Biochemist: The site mixes exposed aromatic and aliphatic side chains with acidic ones, many in loops, so a binder must cover greasy patches while satisfying the polar groups beside them. The target is an RNA polymerase sigma-70 region 4 domain-containing protein from Paenibacillus.

The target sequence is MNKDKVIEYLENFNSYQYAVNSIADERGGPLMPINMVSDRRVLPANRWDHRRYTLVVTMVKGAIDTVLSDDERSVIMQKYIDRNKKALHEIARYLHRDRGTISKWHTEALKKLCKALEPLDVEYTDIENIDYMWDPNWEYSEPA

The starting minibinder, 66 residues long, is SDRLTAEERAQAKRQMRKMLLYFGHRSDNEAAIAEGEALIRVPIQTKAELEAVKASFKDVLRELQQ

In silico complex, binder last:
Amino acid sequence: MNKDKVIEYLENFNSYQYAVNSIADERGGPLMPINMVSDRRVLPANRWDHRRYTLVVTMVKGAIDTVLSDDERSVIMQKYIDRNKKALHEIARYLHRDRGTISKWHTEALKKLCKALEPLDVEYTDIENIDYMWDPNWEYSEPA
Amino acid sequence: SDRLTAEERAQAKRQMRKMLLYFGHRSDNEAAIAEGEALIRVPIQTKAELEAVKASFKDVLRELQQ
């Protein structure tokens, strides 16, 4: 996954989590009462189904929890996920660390997440860039 | 002329079937799958008609990936 897409997923993670809790899954109705989900203003702009939101949330959270060092995770959580989001200079002040160190941890965290989230690229296609699929030699493989 | 050959028409429909399988196997949107199948059956004689069908089919693929 490229870095800009990782940042998009991190910035929207809380909205994706809300969508997981609010949209009906393939097996049943919504996880919340219908009158609590009628306000669409808090739903993410993406038009994914419940399955895709669940996959993205699970993969991103799993990568944050298991792939990052404790320092890297702390930076990612404070910048993108926590309720009181912080800029890198604020994180440096909060942790009593040099801003260069925080910037390095942020860069390394994004690099690790780019690799860890590669499986999400296979299941999402940029519909605006599918001209190659009209080539007779384009191969399709069903997932295992 | 703008008319397509029989092979060009058949090849376009083969690619549409491959794309519908690719996007459809991960989707439970049965209405969008049926819409895609209906577009594959639309008669196509000219390049202009093919481009119109391609545009409609792209909208179906967007629905399948949502």
């Amino acid at each position: 996954m490229n870095k800009d897409k990782v940042i998009e997923y991190l910035e929207n993670f809380n909205s994706y989590q809300y969508a997981v809790n609010s949209i009906a899954d393939e097996r049943g109705g919504p996880l919340m009462p219908i009158n609590m989900v009628s306000d669409r203003r808090v739903l993410p702009a993406n038009r994914w189904d419940h399955r895709r939101y669940t996959l993205v949330v699970t993969m991103v959270k799993g990568a944050i929890d298991t792939v990052l060092s404790d320092d890297e995770r702390s930076v990612i959580m404070q910048k993108y996920i926590d309720r009181n989001k912080k800029a890198l200079h604020e994180i440096a002040r909060y942790l009593h660390r040099d801003r260069g160190t925080i910037s390095k941890w942020h860069t390394e965290a994004l690099k690790k997440l780019c690799k860890a989230l590669e499986p999400l690229d296979v299941e999402y296609t940029d519909i605006e860039n599918i001209d190659y699929m009209w080539d007779p030699n384009w191969e399709y493989s069903e997932p295992a | 002329s703008d008319r397509l050959t029989a092979e060009e028409r058949a090849q376009a429909k083969r690619q549409m079937r491959k794309m519908l399988l690719y996007f459809g196997h991960r989707s439970d949107n049965e209405a969008a799958i049926a819409e895609g199948e209906a577009l594959i059956r639309v008669p196509i004689q000219t390049k202009a008609e093919l481009e119109a069908v391609k545009a409609s089919f792209k909208d179906v693929l967007r629905e399948l990936q949502q």

Structural biologist: Computation supplies every structure here and every verdict on whether binding rises, falls or holds; nothing is measured. At the start, binder helix 1 lies against target M133, W134, P136 and W138, while helix 3 meets target I127 and E128. Each round mutates the baseline, the best design so far.

Biochemist: What happens in round 1, with Q to I at position 15 and R to F at position 62?

Structural biologist: The pair ranks worse. Q15 in helix 1 hydrogen-bonds to the backbone of target M133 and D135, and R62 in helix 3 forms a salt bridge with target E128. Neither replacement can do that, but the variant cannot be placed reliably, and the two effects are inseparable.

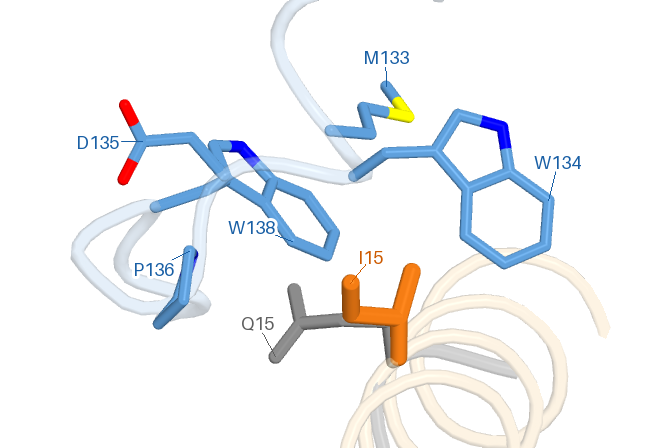
Q to I at position 15, overlaid on the earlier pose near target M133, W134 and D135, with the old side chain gray, the new one orange and target residues blue. In every panel, a dashed line is a polar contact in that particular model; only those that persist from model to model count as bonds in the text.

Biochemist: And A to R at position 34, in helix 2?

Structural biologist: Predicted binding is unchanged, so the baseline stays. Neither side chain makes steady contact with the target in this pose.

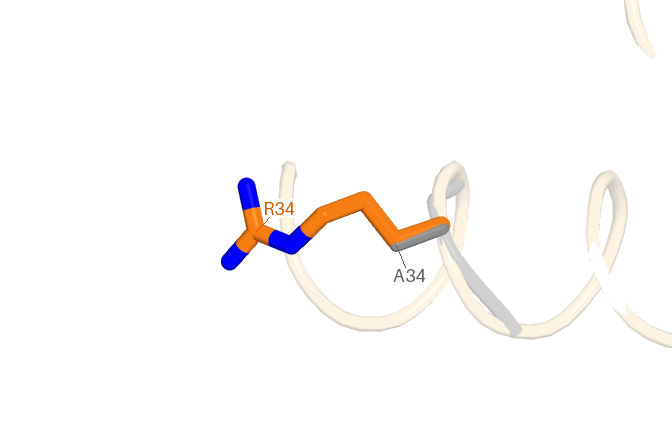
A to R at position 34, with no target residue close enough to draw.

Biochemist: Round 3 changes Q to L at position 11, in helix 1.

Structural biologist: It ranks about the same and is not kept. Both residues rest on target P136, suggesting that this contact needs no amide.

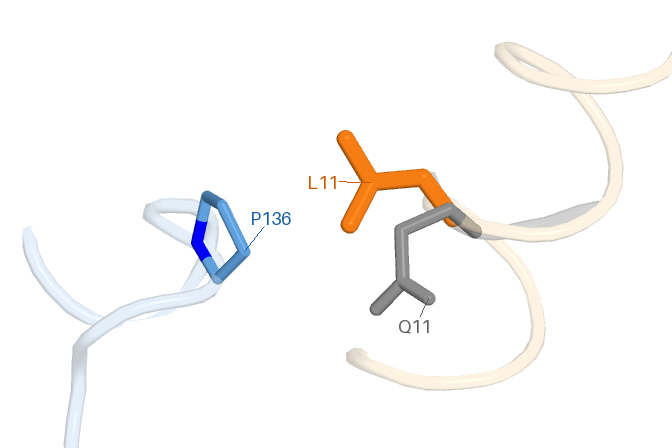
Q to L at position 11, beside target P136.

Biochemist: What about K to M at position 58, in helix 3?

Structural biologist: That is expected neither to help nor to hurt, so lysine stays. K58 touches target I127 and pairs with E128, whereas methionine lies against target I130. The salt bridge seems dispensable.

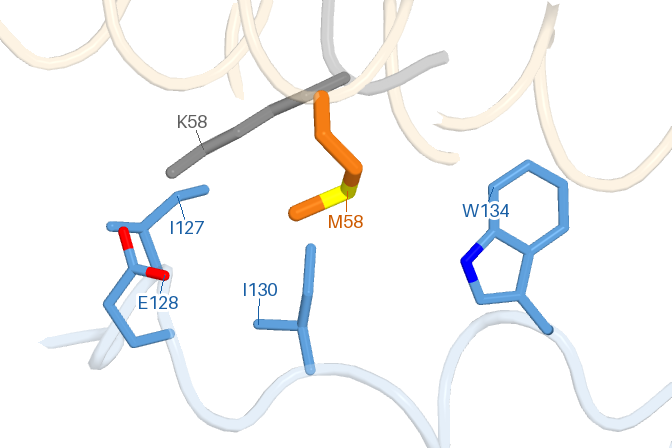
K to M at position 58, near target I127, E128 and I130.

Biochemist: And K to M at position 18, in helix 1?

Structural biologist: Predicted binding holds level, and the baseline stands. The hydrogen bond to the backbone of target P136 goes, but methionine still covers W138 and adds E139, perhaps an even trade.

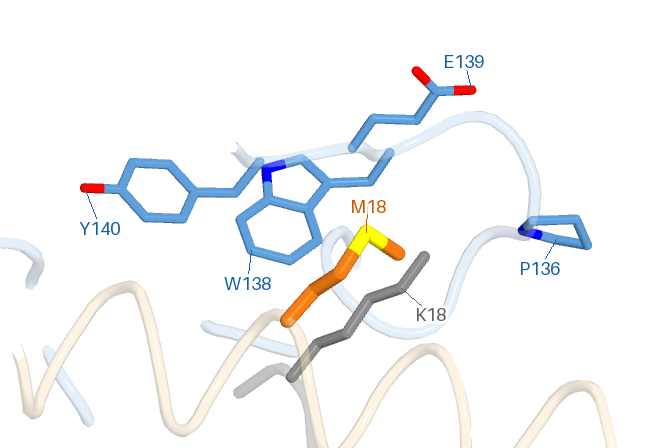
K to M at position 18, near target P136, W138 and E139.

Biochemist: How does L to K at position 21 fare?

Structural biologist: It ranks better and becomes the baseline. Leucine in helix 1 only grazes target Y140, while lysine settles against it. Its long chain can cover the ring, and its charge may suit this acidic loop.

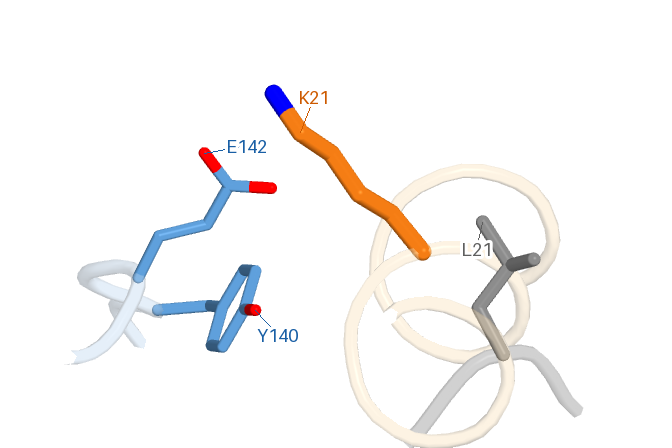
L to K at position 21, near target Y140 and E142.

Biochemist: Round 7 changes its neighbour, Y to H at position 22.

Structural biologist: This is expected to be a weaker binder and is dropped. Histidine keeps the hydrogen bond to target T125 and the contacts with W138 and Y140, but loses M133. The smaller, more polar ring probably fills the space less well.

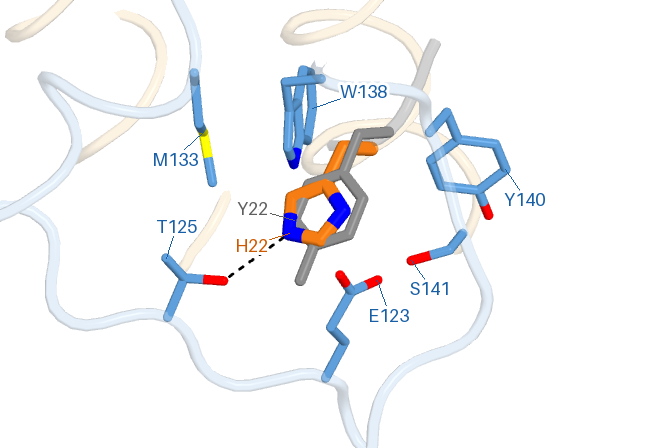
Y to H at position 22, among target T125, M133, W138 and Y140.

Biochemist: What comes of D to L at position 28 together with E to S at position 30?

Structural biologist: Predicted binding is improved, and both carry forward. Neither old residue holds the target steadily. Now the pose shifts, and L28, in the loop before helix 2, nestles among target Y9, Y16, R52 and Y53, its backbone hydrogen-bonding to Y53. S30 in helix 2 bonds to target D49, which a glutamate would tend to repel. Binder L20, K21 and H25 also reach target W48. A second patch is engaged, though the credit belongs to the pair.

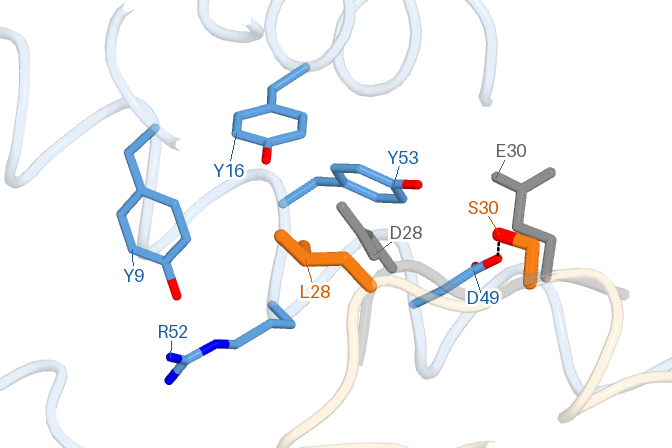
D to L at position 28 and E to S at position 30, overlaid in the new pose by target Y9, Y16, D49, R52 and Y53.

Biochemist: Then L to V at position 28?

Structural biologist: It ranks worse, so leucine stays. Valine makes no steady contact, the pose moves, and the three binder contacts with target W48 vanish. Hydrophobicity alone seems insufficient; the aromatic patch apparently needs leucine's reach.

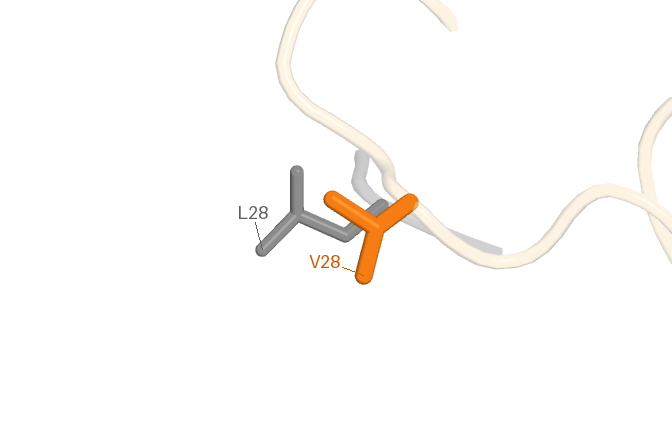
L to V at position 28, with no target residue close enough to draw.

Biochemist: Round 10 combines A to Q at position 12 with M to P at position 16.

Structural biologist: Predicted binding is greatly reduced, and both are discarded. In the baseline, binder A12 skims target W134 and binder M16 leans on it; the variant has no trustworthy pose. Proline lacks a backbone NH and may disrupt helix 1, but its effect is not isolated.

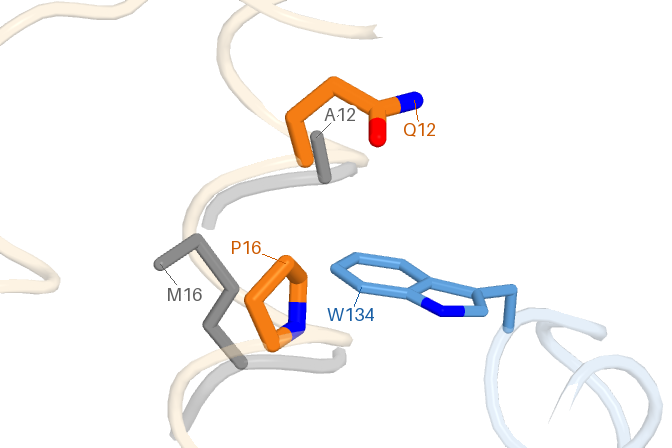
M to P at position 16 and A to Q at position 12, overlaid on the earlier pose by target W134.

Biochemist: What does K to L at position 58 do?

Structural biologist: The ranking hardly moves, so lysine remains. Leucine keeps target I127 and adds I130. Like methionine, it suggests that several side chains with a hydrocarbon stretch serve equally here.

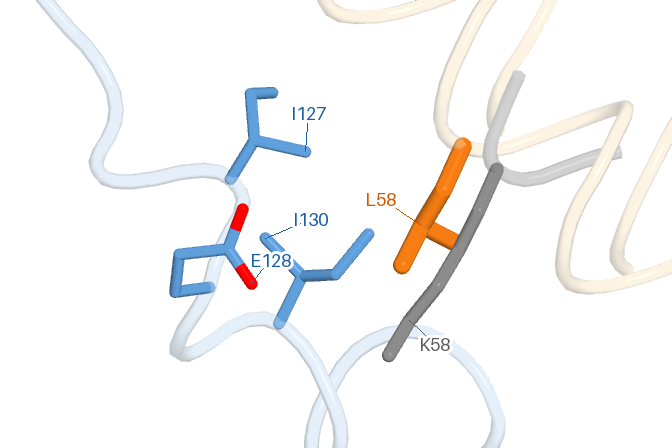
K to L at position 58, near target I127, E128 and I130.

Biochemist: And R to Y at position 62?

Structural biologist: Predicted binding is unchanged, and arginine stays. Tyrosine still covers target I127 and replaces the salt bridge to E128 with a hydrogen bond, so positive charge appears optional.

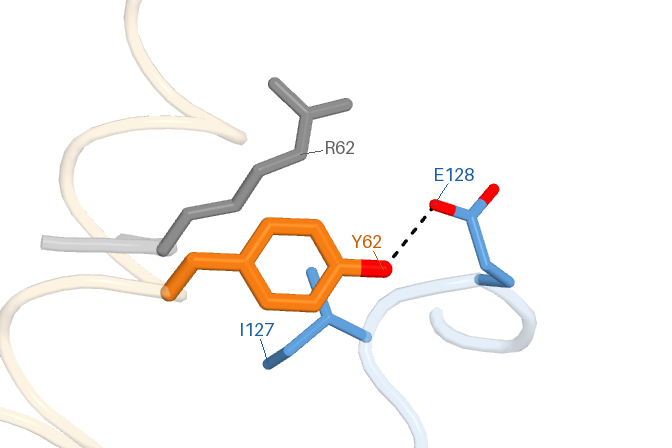
R to Y at position 62, beside target I127 and E128.

Biochemist: Round 13 is Q to N at position 11.

Structural biologist: That is expected to hurt and is not kept. Asparagine still touches target P136, yet the distant contacts of binder L20 with target W48 and binder S30 with target D49 disappear. The local contacts don't explain this. Asparagine favors helices less than glutamine or leucine does, which may matter.

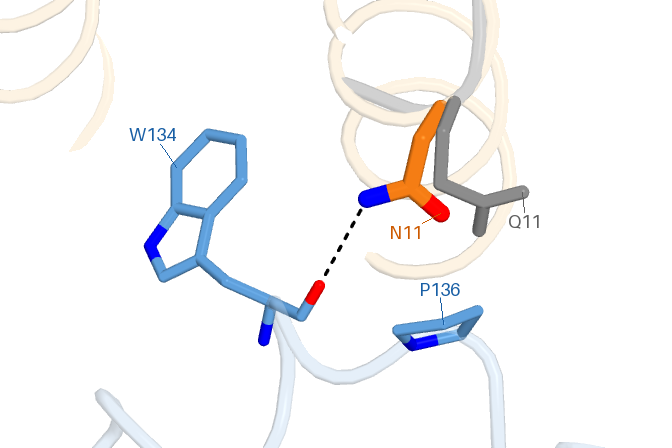
Q to N at position 11, near target W134 and P136.

Biochemist: What about Q to M at position 15?

Structural biologist: It ranks worse, leaving the baseline in place. Methionine touches target W134, P136 and W138 but cannot replace the hydrogen bonds to the backbone of M133 and D135. The pose shifts and contacts with target W48 are lost. Glutamine's amide probably holds helix 1 in register, which would also fit round 1.

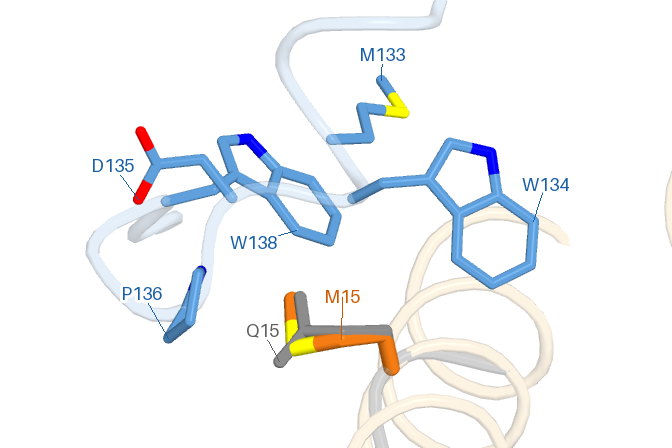
Q to M at position 15, overlaid in the new pose among target M133, W134, D135, P136 and W138.

Biochemist: And H to M at position 25, in helix 1?

Structural biologist: We have a new baseline, expected to be a stronger binder. Histidine touches target W48 and P143; methionine keeps both and adds Y140 and E142, although binder L20 leaves W48. A flexible, nonpolar chain plausibly fits better between these rings.

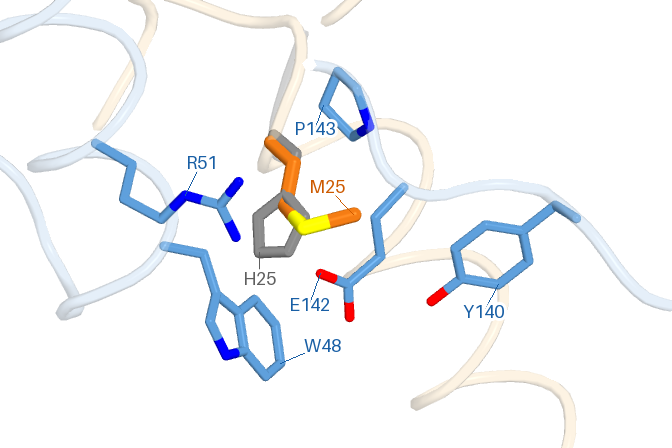
H to M at position 25, among target W48, Y140, E142 and P143.

Biochemist: Round 16 pairs A to I at position 31 with E to R at position 37.

Structural biologist: It ranks far worse and is dropped. In helix 2 of the baseline, A31 just brushes target R40 and E37 hydrogen-bonds to target N46. Crowding at 31 or charge reversal at 37 could be responsible, but with no dependable pose the cause stays open.

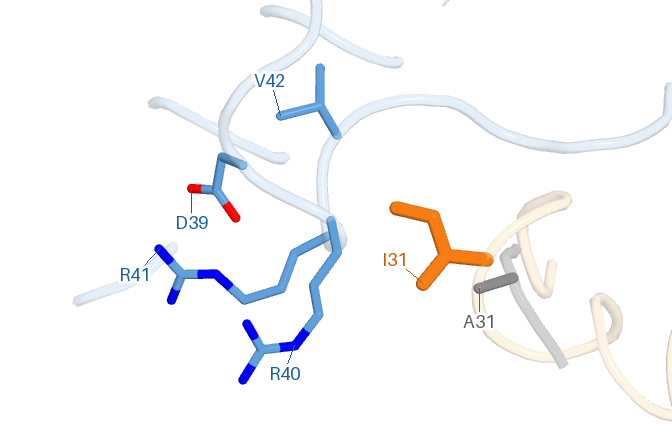
A to I at position 31, overlaid on the earlier pose near target R40 and R41.

Biochemist: How does A to R at position 34 fare on this baseline?

Structural biologist: Predicted binding is improved, and arginine carries forward. Alanine only grazes target A45; arginine lies against it and hydrogen-bonds to the backbone of target R40, L43 and P44, as suits a group rich in donors. The same mutation is neutral in round 2, presumably because helix 2 only comes within reach after the pose shifts.

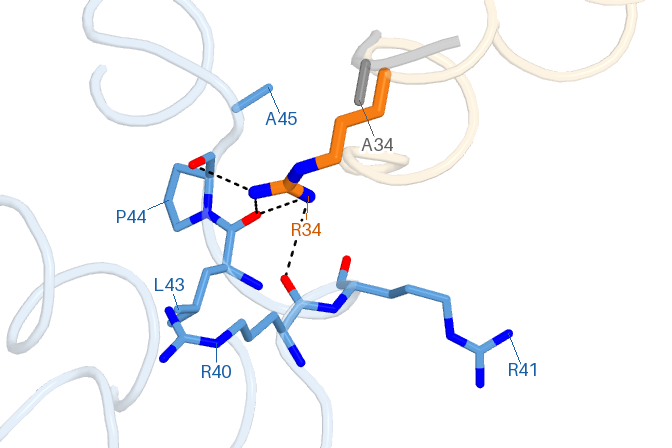
A to R at position 34, beside target R40, L43, P44 and A45.

Biochemist: What follows from S to P at position 30 with R to A at position 34?

Structural biologist: They are expected to hurt severely, and neither is kept. By now S30 hydrogen-bonds to target D49, Y53 and the backbone of L43. Proline makes only glancing contacts, and alanine loses all of arginine's. The bonds from binder L28 to target Y53 and binder E37 to target N46 also go. The whole polar network seems to unravel, though proline's share is unknown.

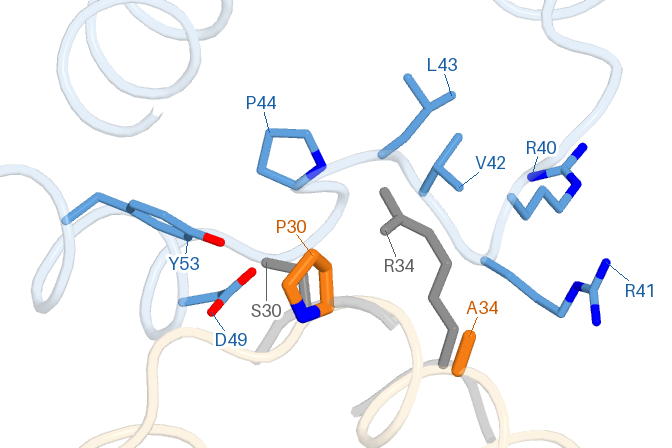
S to P at position 30 and R to A at position 34, near target R40, L43, P44, D49 and Y53.

Biochemist: And Y to E at position 22?

Structural biologist: It ranks far worse, so tyrosine stays. Glutamate keeps target Y140 but loses W138. Binder K21, R26 and S30 also lose their polar links to target E142, S141 and D49, respectively. As with histidine, ring coverage shrinks, and a negative charge probably suits this acidic surface poorly.

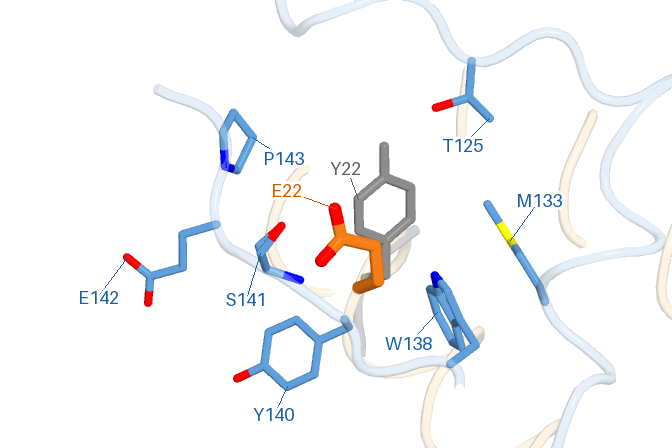
Y to E at position 22, near target W138, Y140 and E142.

Biochemist: Which design is best overall?

Structural biologist: The baseline from round 17, which ranks far better than the start and has a confidently predicted interface. It carries L to K at position 21, H to M at position 25, D to L at position 28, E to S at position 30 and A to R at position 34.

Its sequence is SDRLTAEERAQAKRQMRKMLKYFGMRSLNSAAIREGEALIRVPIQTKAELEAVKASFKDVLRELQQ

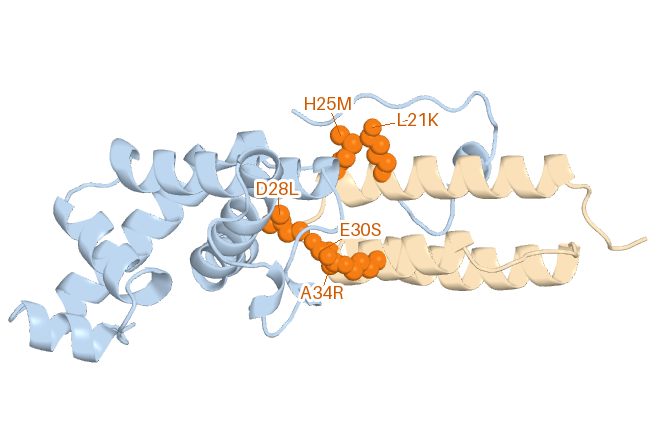
The whole final complex, with the target pale blue, the binder pale orange and side chains that differ from the start as orange spheres.

Biochemist: So what does this target want from a binder?

Structural biologist: The predictions favor covering two patches. Along the target's C-terminal stretch, they favor an amide at binder position 15 for backbone hydrogen bonds, a large aromatic at 22, lysine at 21 near the acidic loop and methionine at 25 between target W48 and P143. Binder M16, M19 and F23 supply nonpolar contacts throughout, though none is tested alone.

At the second patch, they favor leucine at binder position 28 among the target's tyrosines and arginine at 34 against the loop backbone. A small hydroxyl at 30 and glutamate at 37 complete that network, on evidence from paired mutations only. Positions 18, 58 and 62 tolerate the uncharged replacements tried singly, and 11 accepts leucine.

The predictions argue against shortening the side chain at 11 or 28, removing the amide at 15, and placing a smaller or acidic residue at 22. Prolines in the contacting helices also look risky, since both variants carrying one rank far worse.